Scientist: The target is the archaeal large ribosomal subunit protein eL19: MMSLKAQRRMAAEILKCGENRVYFDPYLIEEIKMAITRDDIRSLIKDGLIKKNYKKGISNYRKNLRHQRKKRGLARGLGKRKGKRTARTPKKEAWMKRIRAQRRELKKLRDRKQITIANYRKLYKNAKGGMFNSVAQMNRYIKEKGLLKRGR

The starting nanobody, numbered sequentially along its chain, is: QVQLQESGGGLVQAGGSLTLSCAVSGLTSRNYAIGWFRQAPGKEREFVAAISLRFGLTYYTDSVKGRFTISRDNAKNTVFLQMNSLKPEDTAVYYCAAARFALRRFIEDPDNADYWGQGTQVTVSS

The two are predicted to dock like this:
Amino acid sequence: MMSLKAQRRMAAEILKCGENRVYFDPYLIEEIKMAITRDDIRSLIKDGLIKKNYKKGISNYRKNLRHQRKKRGLARGLGKRKGKRTARTPKKEAWMKRIRAQRRELKKLRDRKQITIANYRKLYKNAKGGMFNSVAQMNRYIKEKGLLKRGR
Amino acid sequence: QVQLQESGGGLVQAGGSLTLSCAVSGLTSRNYAIGWFRQAPGKEREFVAAISLRFGLTYYTDSVKGRFTISRDNAKNTVFLQMNSLKPEDTAVYYCAAARFALRRFIEDPDNADYWGQGTQVTVSS
């Protein structure tokens, strides 16, 4: 019995797609069996009776799920941190974050008149010199040394 | 514009013969089936016979096989239905119809026809 193999091959060549993407309308099977020449196949394609199916797409579901997890701060555990800390966060960048936070706090204390201008300048130099690792440590030092002014 | 015009109907005695013609104009593609349907008074329109214009494939309902022959004249764009050994139950209005899609869809549901003619009366007396 005649098969549709030759017709499918011809259609795939004309449509420039894989044979598995060639669609034959099931109701047209008898007519397609009678299509012997490439001109027959071209006419059937022109009229939309033989078609090219859409390509199977690559799903982006897992990509989107991973993106949403990272947006929420997930998937950031030690198993996901495979490089050295300095490769992930440059030493200079880490220091800049620390120093900027300390300077912001010192400006607030100065502007609220909770430290003298002289102590502000001294603490600013000490922060630049790396005396404090955090804002919390700096504030403890200020309190411990009695540098806070009463009121204002 | 596609137009179908039937002719050849009339009155004939049982056992007699008629030839129906369907003149077809306005088709821009040969990927059509031309078919004959009939409707007796008080009954639904039913498929009789069809021919594929491109490939010449023919189909007949069981009740007319061996008695009716569908053919076409490519030069005249005309489809013929030769009806032999006519019976009183063949009495109906015969319609020519055209469909772009698969012949089987056309056979299964007459509402799938794209174009219809006006019909011609065939009456078979006993």
């Amino acid at each position: 019995m005649m098969s549709l193999k030759a017709q499918r091959r011809m259609a795939a060549e004309i449509l420039k797609c894989g044979e598995n993407r060639v669609y034959f309308d099931p109701y047209l099977i008898e007519e397609i069996k009678m299509a012997i020449t490439r001109d027959d196949i071209r006419s059937l394609i022109k009229d939309g009776l033989i078609k090219k199916n859409y390509k199977k797409g690559i799903s982006n579901y897992r990509k989107n799920l991973r993106h949403q997890r990272k947006k929420r701060g997930l998937a950031r555990g030690l198993g996901k941190r495979k490089g050295k800390r300095t490769a992930r966060t440059p030493k200079k960048e880490a220091w800049m974050k620390r120093i900027r936070a300390q300077r912001r706090e010192l400006k607030k204390l100065r502007d609220r008149k909770q430290i003298t201008i002289a102590n502000y300048r001294k603490l600013y130099k000490n922060a630049k010199g790396g005396m404090f690792n955090s804002v919390a440590q700096m504030n403890r030092y200020i309190k411990e040394k009695g540098l806070l002014k009463r009121g204002r | 514009q596609v137009q179908l015009q039937e002719s050849g109907g009339g009155l004939v005695q049982a056992g007699g013969s008629l030839t129906l013609s369907c003149a077809v104009s306005g088709l821009t593609s040969r990927n059509y089936a031309i078919g004959w349907f009939r409707q007796a008074p008080g009954k639904e329109r039913e498929f009789v016979a069809a021919i594929s214009l491109r490939f010449g494939l023919t189909y007949y309902t069981d009740s007319v096989k061996g008695r009716f022959t569908i053919s076409r004249d490519n030069a005249k764009n005309t489809v013929f239905l030769q009806m032999n050994s006519l019976k009183p139950e063949d009495t109906a209005v015969y319609y020519c119809a055209a469909a772009r899609f698969a012949l089987r869809r056309f056979i299964e549901d007459p509402d799938n026809a794209d174009y219809w003619g006006q019909g011609t009366q065939v009456t078979v007396s006993s």

Colleague: Every structure and binding effect we discuss is computed, not measured.

Scientist: The first trial changes the binder's S to F at position 52 in CDR2, plus R to G at position 100 and D to F at position 109 in CDR3. What happens?

Colleague: The set is predicted to strengthen binding and becomes the current lead. F52 rests against the target's E31, which serine only grazed, and F109 newly brushes the target's Y27. G100 gives up a salt bridge to the target's D47. Elsewhere, the binder's F55 reaches L44, its L103 backbone hydrogen-bonds to E31, and its E108 hydrogen-bonds to Y27. These gains may outweigh the lost bridge, though no single substitution can be credited.

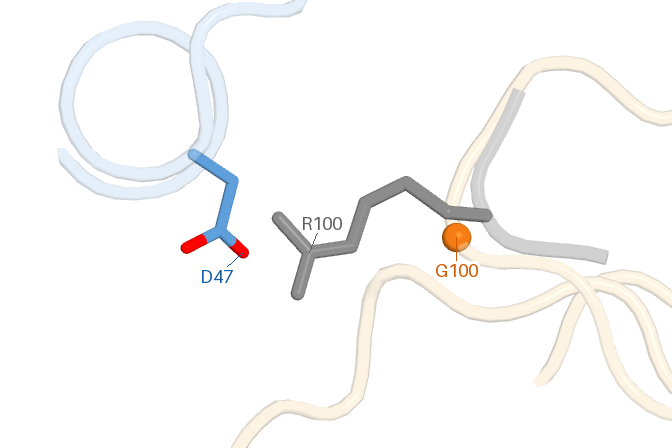
R to G at position 100 is shown by the target's D47, with the old side chain gray, the new residue orange and the target blue. These views use one predicted model apiece and draw its polar contacts as dashes; the description keeps to bonds found in a majority of the models.

Scientist: What about N to Y at position 31 in CDR1, F to K at position 52 and R to Q at position 54?

Colleague: They are predicted to weaken binding greatly, leaving no reliable pose. The binder's N31 hydrogen-bonded to the target's S43 and D47, while R54 paired with D40 and also bonded to S43. Tyrosine may be too bulky for that network, glutamine lacks the charge, and lysine removes the ring beside E31.

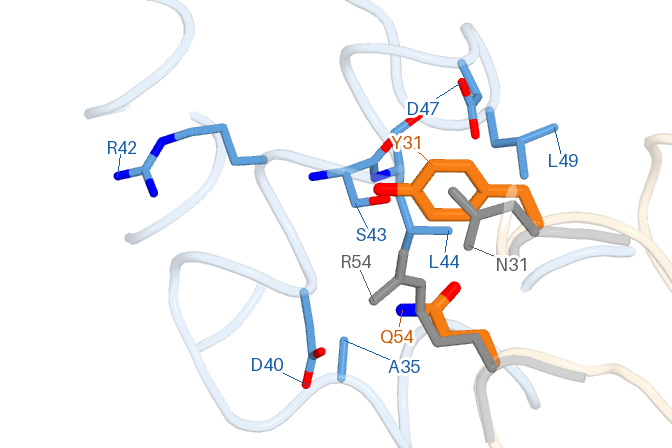
N to Y at position 31 and R to Q at position 54 are overlaid on the earlier pose, near the target's D40, S43 and D47.

Scientist: In CDR3, how do F to L at position 101, A to G at position 102 and R to K at position 104 fare?

Colleague: Together they are predicted to be helpful, so they carry forward. L101 loses phenylalanine's faint contact with the target's L49. G102 only skims L28 and E31, whereas alanine sat against Y27 and L28, and K104 leans on Y27 as arginine did. The contacts don't explain the gain, though glycine might let the loop settle more comfortably.

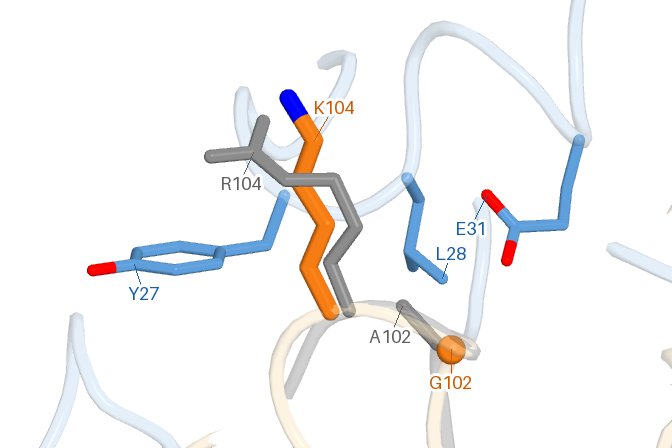
A to G at position 102 and R to K at position 104 appear by the target's Y27, L28 and E31, with the old binder overlaid on the new pose.

Scientist: And L to Q at position 57 with R to Y at position 105?

Colleague: That pair is predicted to be harmful and is dropped. The binder's L57 lay against the target's E30 and E31, but glutamine meets M34 instead. Y105 still touches Y27, yet loses arginine's salt bridge to D25 and its hydrogen bonds to the target backbone at E144 and K145. The pose shifts, and the binder's K104 and E108 lose their contacts with Y27. The missing charge is one plausible cause.

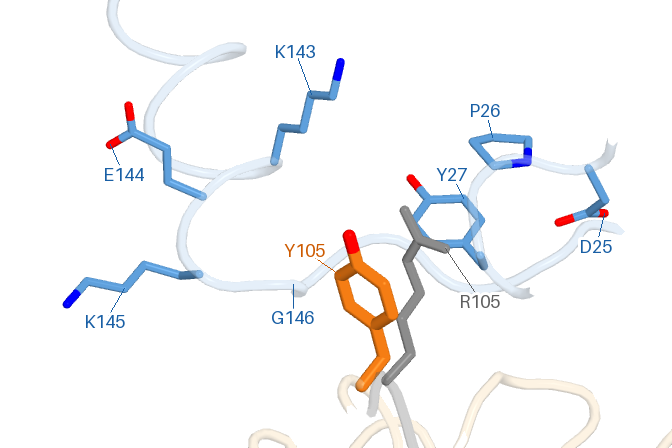
R to Y at position 105 is drawn with the target's D25, Y27, E144 and K145.

Scientist: What comes of I to Y at position 107 and A to L at position 113, both in CDR3?

Colleague: Binding is predicted to strengthen, and this becomes the current lead. Neither position touches the target steadily, before or after. The binder's F109 now packs against the target's Y27, while E108 loses its hydrogen bond there. Any benefit is probably indirect, perhaps through the loop's shape.

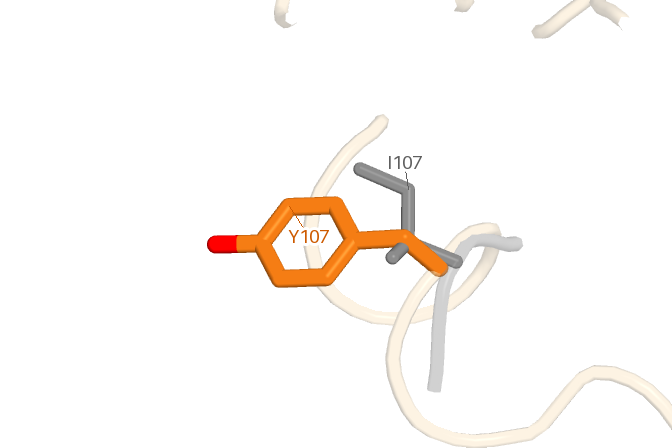
I to Y at position 107 is shown, with no target residue near enough to draw.

Scientist: Suppose we change F to W at position 55 and K to I at position 104?

Colleague: This is predicted to weaken binding, so the current lead stays. W55 covers the same target residues as phenylalanine, namely E31, M34, A35, D40 and L44, and I104 still meets Y27. However, the pose moves, with the binder's L57 reaching M34 and N31 no longer packed against D47. The larger ring may nudge the binder aside, although lysine's lost charge could also matter on this acidic surface.

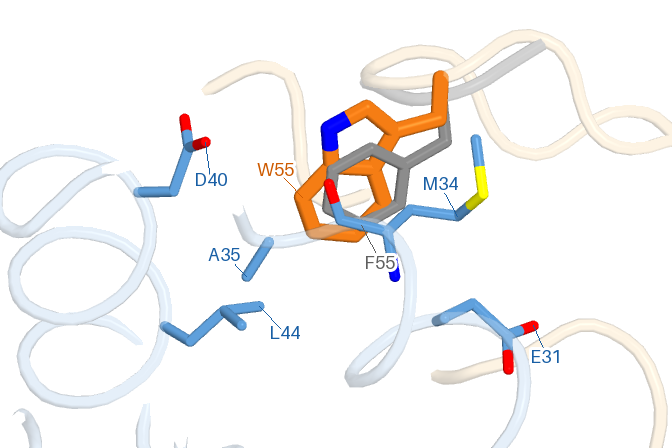
F to W at position 55 appears among the target's E31, M34, A35, D40 and L44, with the old binder overlaid on the new pose.

Scientist: How about S to R at position 29 in CDR1, G to L at position 102 and L to P at position 103?

Colleague: They are predicted to be very harmful, and no dependable pose emerges. The binder's S29 had hydrogen-bonded to the target's D47. Proline lacks the backbone NH needed to donate a hydrogen bond to E31 as L103 does, and leucine at 102 may crowd the target's L28.

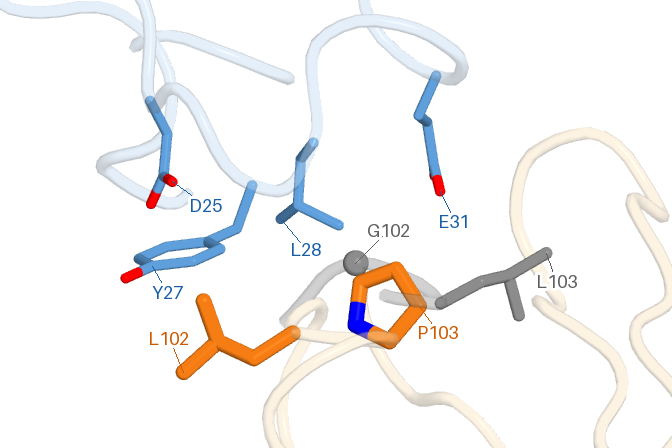
G to L at position 102 and L to P at position 103 are shown near the target's Y27, L28 and E31.

Scientist: Take L to F at position 57, G to D at position 102 and R to Q at position 105. What then?

Colleague: Binding is predicted to weaken sharply, with no trustworthy placement of the binder. Aspartate would put a negative charge near the target's E31, and glutamine cannot form a salt bridge with D25. Phenylalanine may also fit less well than leucine against E30 and E31.

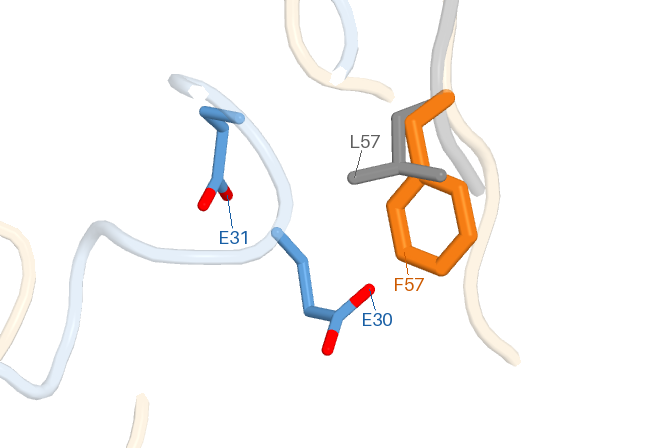
L to F at position 57 is overlaid on the earlier pose beside the target's E30 and E31.

Scientist: What follows from R to T at position 54, G to M at position 102 and R to H at position 105?

Colleague: This combination is predicted to be strongly harmful, and its pose is unresolved. It removes the arginines that pair with the target's D40 and D25. Threonine is short and neutral, and histidine is mostly uncharged, so neither is a likely stand-in. Methionine also adds bulk near L28.

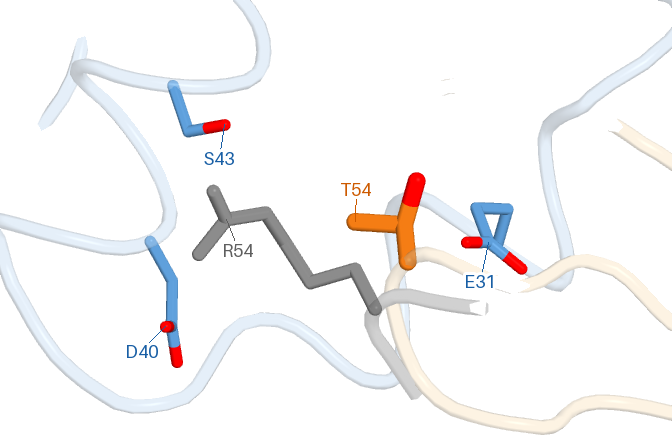
R to T at position 54 is drawn with the target's E31, D40 and S43.

Scientist: And L to N at position 103 alongside E to Y at position 108?

Colleague: The two are predicted to weaken binding severely, without a convincing pose. The binder's L103 bonded to the target's E31 through its backbone, which asparagine could also do, and E108 only grazed Y27. Those contacts explain little, so these side chains may help shape CDR3.

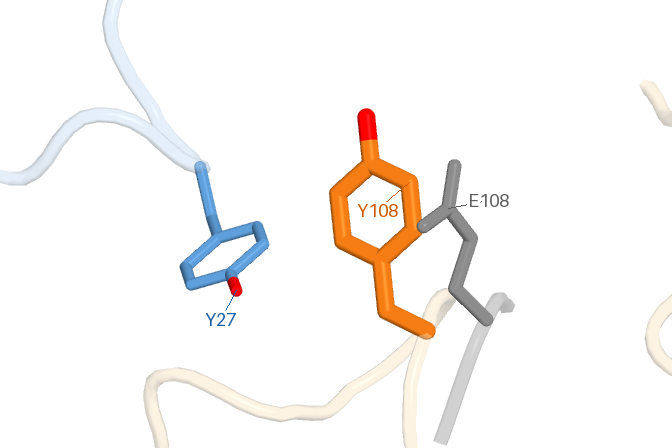
E to Y at position 108 is shown next to the target's Y27.

Scientist: What do S to K at position 29 and F to P at position 55 do?

Colleague: They are predicted to do great harm, leaving the binder's position uncertain. Proline cannot cover the patch around the target's M34, A35 and L44 as the F55 ring does, and it constrains the CDR2 backbone. Lysine could in principle pair with the target's D47, but may be too long to replace serine's hydrogen bond.

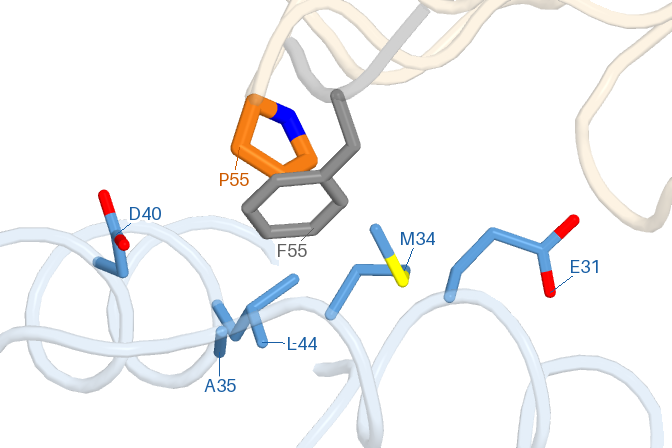
F to P at position 55 appears with the target's E31, M34, A35, D40 and L44.

Scientist: Within CDR2, what of F to W at position 52 and L to I at position 57?

Colleague: These are predicted to weaken binding substantially. W52 keeps the target's E31 and adds L49, while I57 keeps E31 and trades E30 for M34. The pose shifts, bringing the binder's N31 and Y32 against the target's R150. The larger ring or isoleucine's branching may displace the binder, and the new contacts apparently don't compensate.

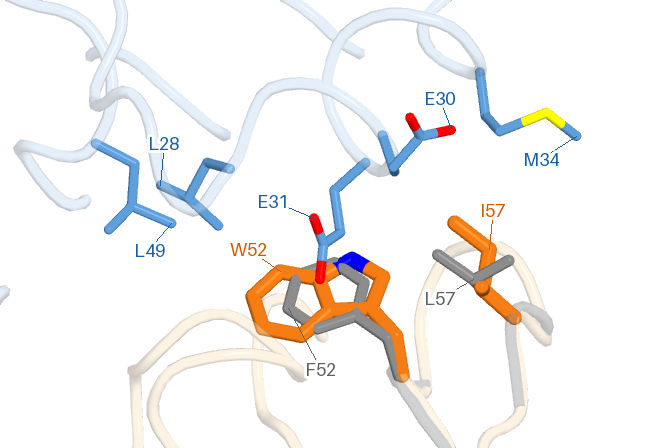
F to W at position 52 and L to I at position 57 appear near the target's E30, E31, M34 and L49, with the old binder overlaid on the new pose.

Scientist: How do F to S at position 52, G to P at position 102 and K to R at position 104 turn out?

Colleague: The trio is predicted to be highly harmful. S52 loses contact with the target's E31, although P102 settles against Y27 and L28, L101 reaches E31 and L49, and R104 stays on Y27. The binder's R105, though unchanged, loses both D25 and Y27. Proline may reshape the loop and pull that arginine away.

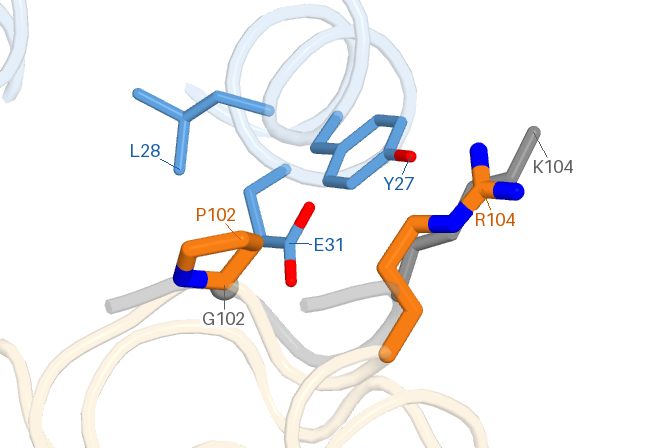
G to P at position 102 and K to R at position 104 are drawn by the target's Y27, L28 and E31.

Scientist: What about K to R at position 104, R to N at position 105 and F to L at position 109?

Colleague: Binding is predicted to weaken considerably. All three positions still touch the target's Y27, but the salt bridge to D25 is gone. Earlier leads carried R104, so I suspect the lost charge at 105 or the lost ring at 109.

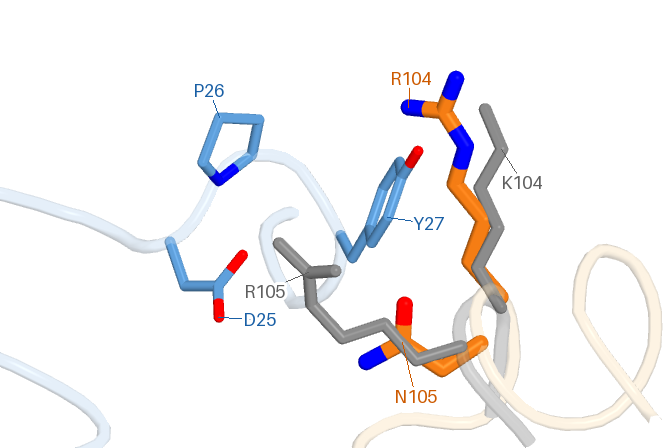
K to R at position 104 and R to N at position 105 are shown with the target's D25, P26 and Y27.

Scientist: And F to V at position 55, G to V at position 102 and K to F at position 104?

Colleague: That set is predicted to be very harmful, with no credible pose. Valine is probably too small at 55 to span the target's M34 and L44, yet may be too bulky at 102 beside L28. F104 also removes a positive charge from beside the target's Y27.

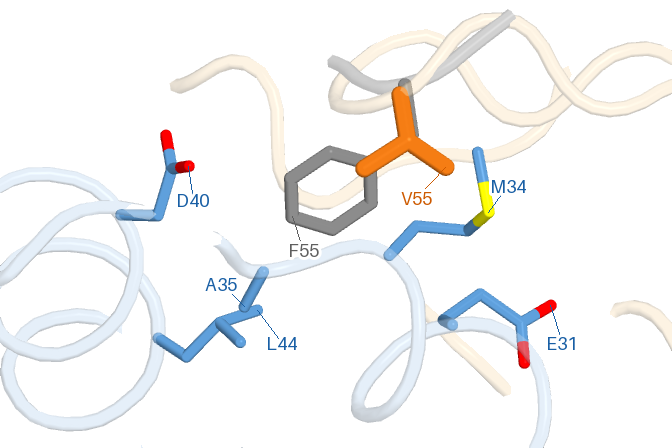
F to V at position 55 is overlaid on the earlier pose among the target's E31, M34, A35, D40 and L44.

Scientist: What is the effect of R to A at position 54 with G to Y at position 102?

Colleague: They are predicted to weaken binding drastically, and no pose is well supported. Alanine can make neither arginine's salt bridge to the target's D40 nor its hydrogen bond to S43. Tyrosine puts a large ring where glycine only skimmed L28 and E31, so either substitution could be responsible.

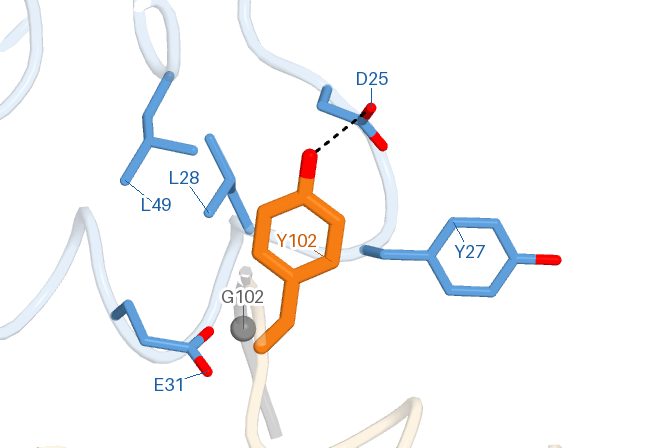
G to Y at position 102 is drawn with the target's D25, Y27, L28, E31 and L49.

Scientist: Which design is best overall?

Colleague: The one from the fifth trial, carrying F52, G100, L101, G102, K104, Y107, F109 and L113. It is predicted to bind far more strongly than the start, with moderate confidence in its modelled interface. Its sequence is: QVQLQESGGGLVQAGGSLTLSCAVSGLTSRNYAIGWFRQAPGKEREFVAAIFLRFGLTYYTDSVKGRFTISRDNAKNTVFLQMNSLKPEDTAVYYCAAAGLGLKRFYEFPDNLDYWGQGTQVTVSS

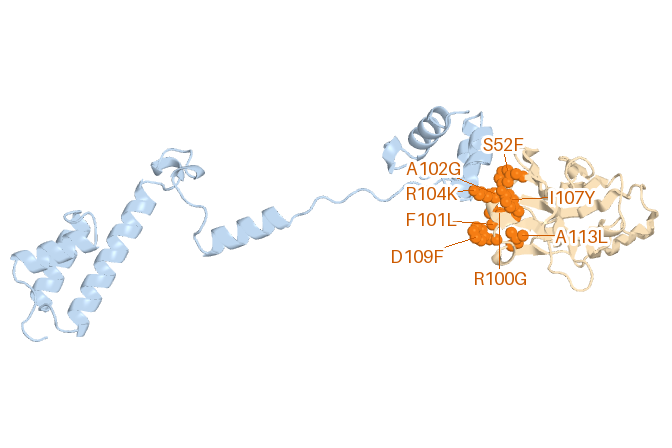
The final complex has the target in pale blue, the binder in pale orange and side chains that differ from the start as orange spheres.

Scientist: So what does this target want from a binder?

Colleague: The predictions favor arginines at binder positions 54 and 105, facing the target's D40 and D25, and small polar S29 and N31 bonding to D47, with N31 also holding S43. They favor F55 on the patch around the target's M34, A35 and L44, with F52 and L57 against E31. In CDR3, the binder's K104, R105 and F109 gather on Y27, and the L103 backbone bonds to E31.

Substitutions always came in groups, so individual preferences remain inferences. Still, the predictions favor keeping position 102 tiny, as glycine, and avoiding neutral replacements for the two arginines, tryptophan at 52 or 55, long basic side chains at 29, and proline at 55, 102 or 103.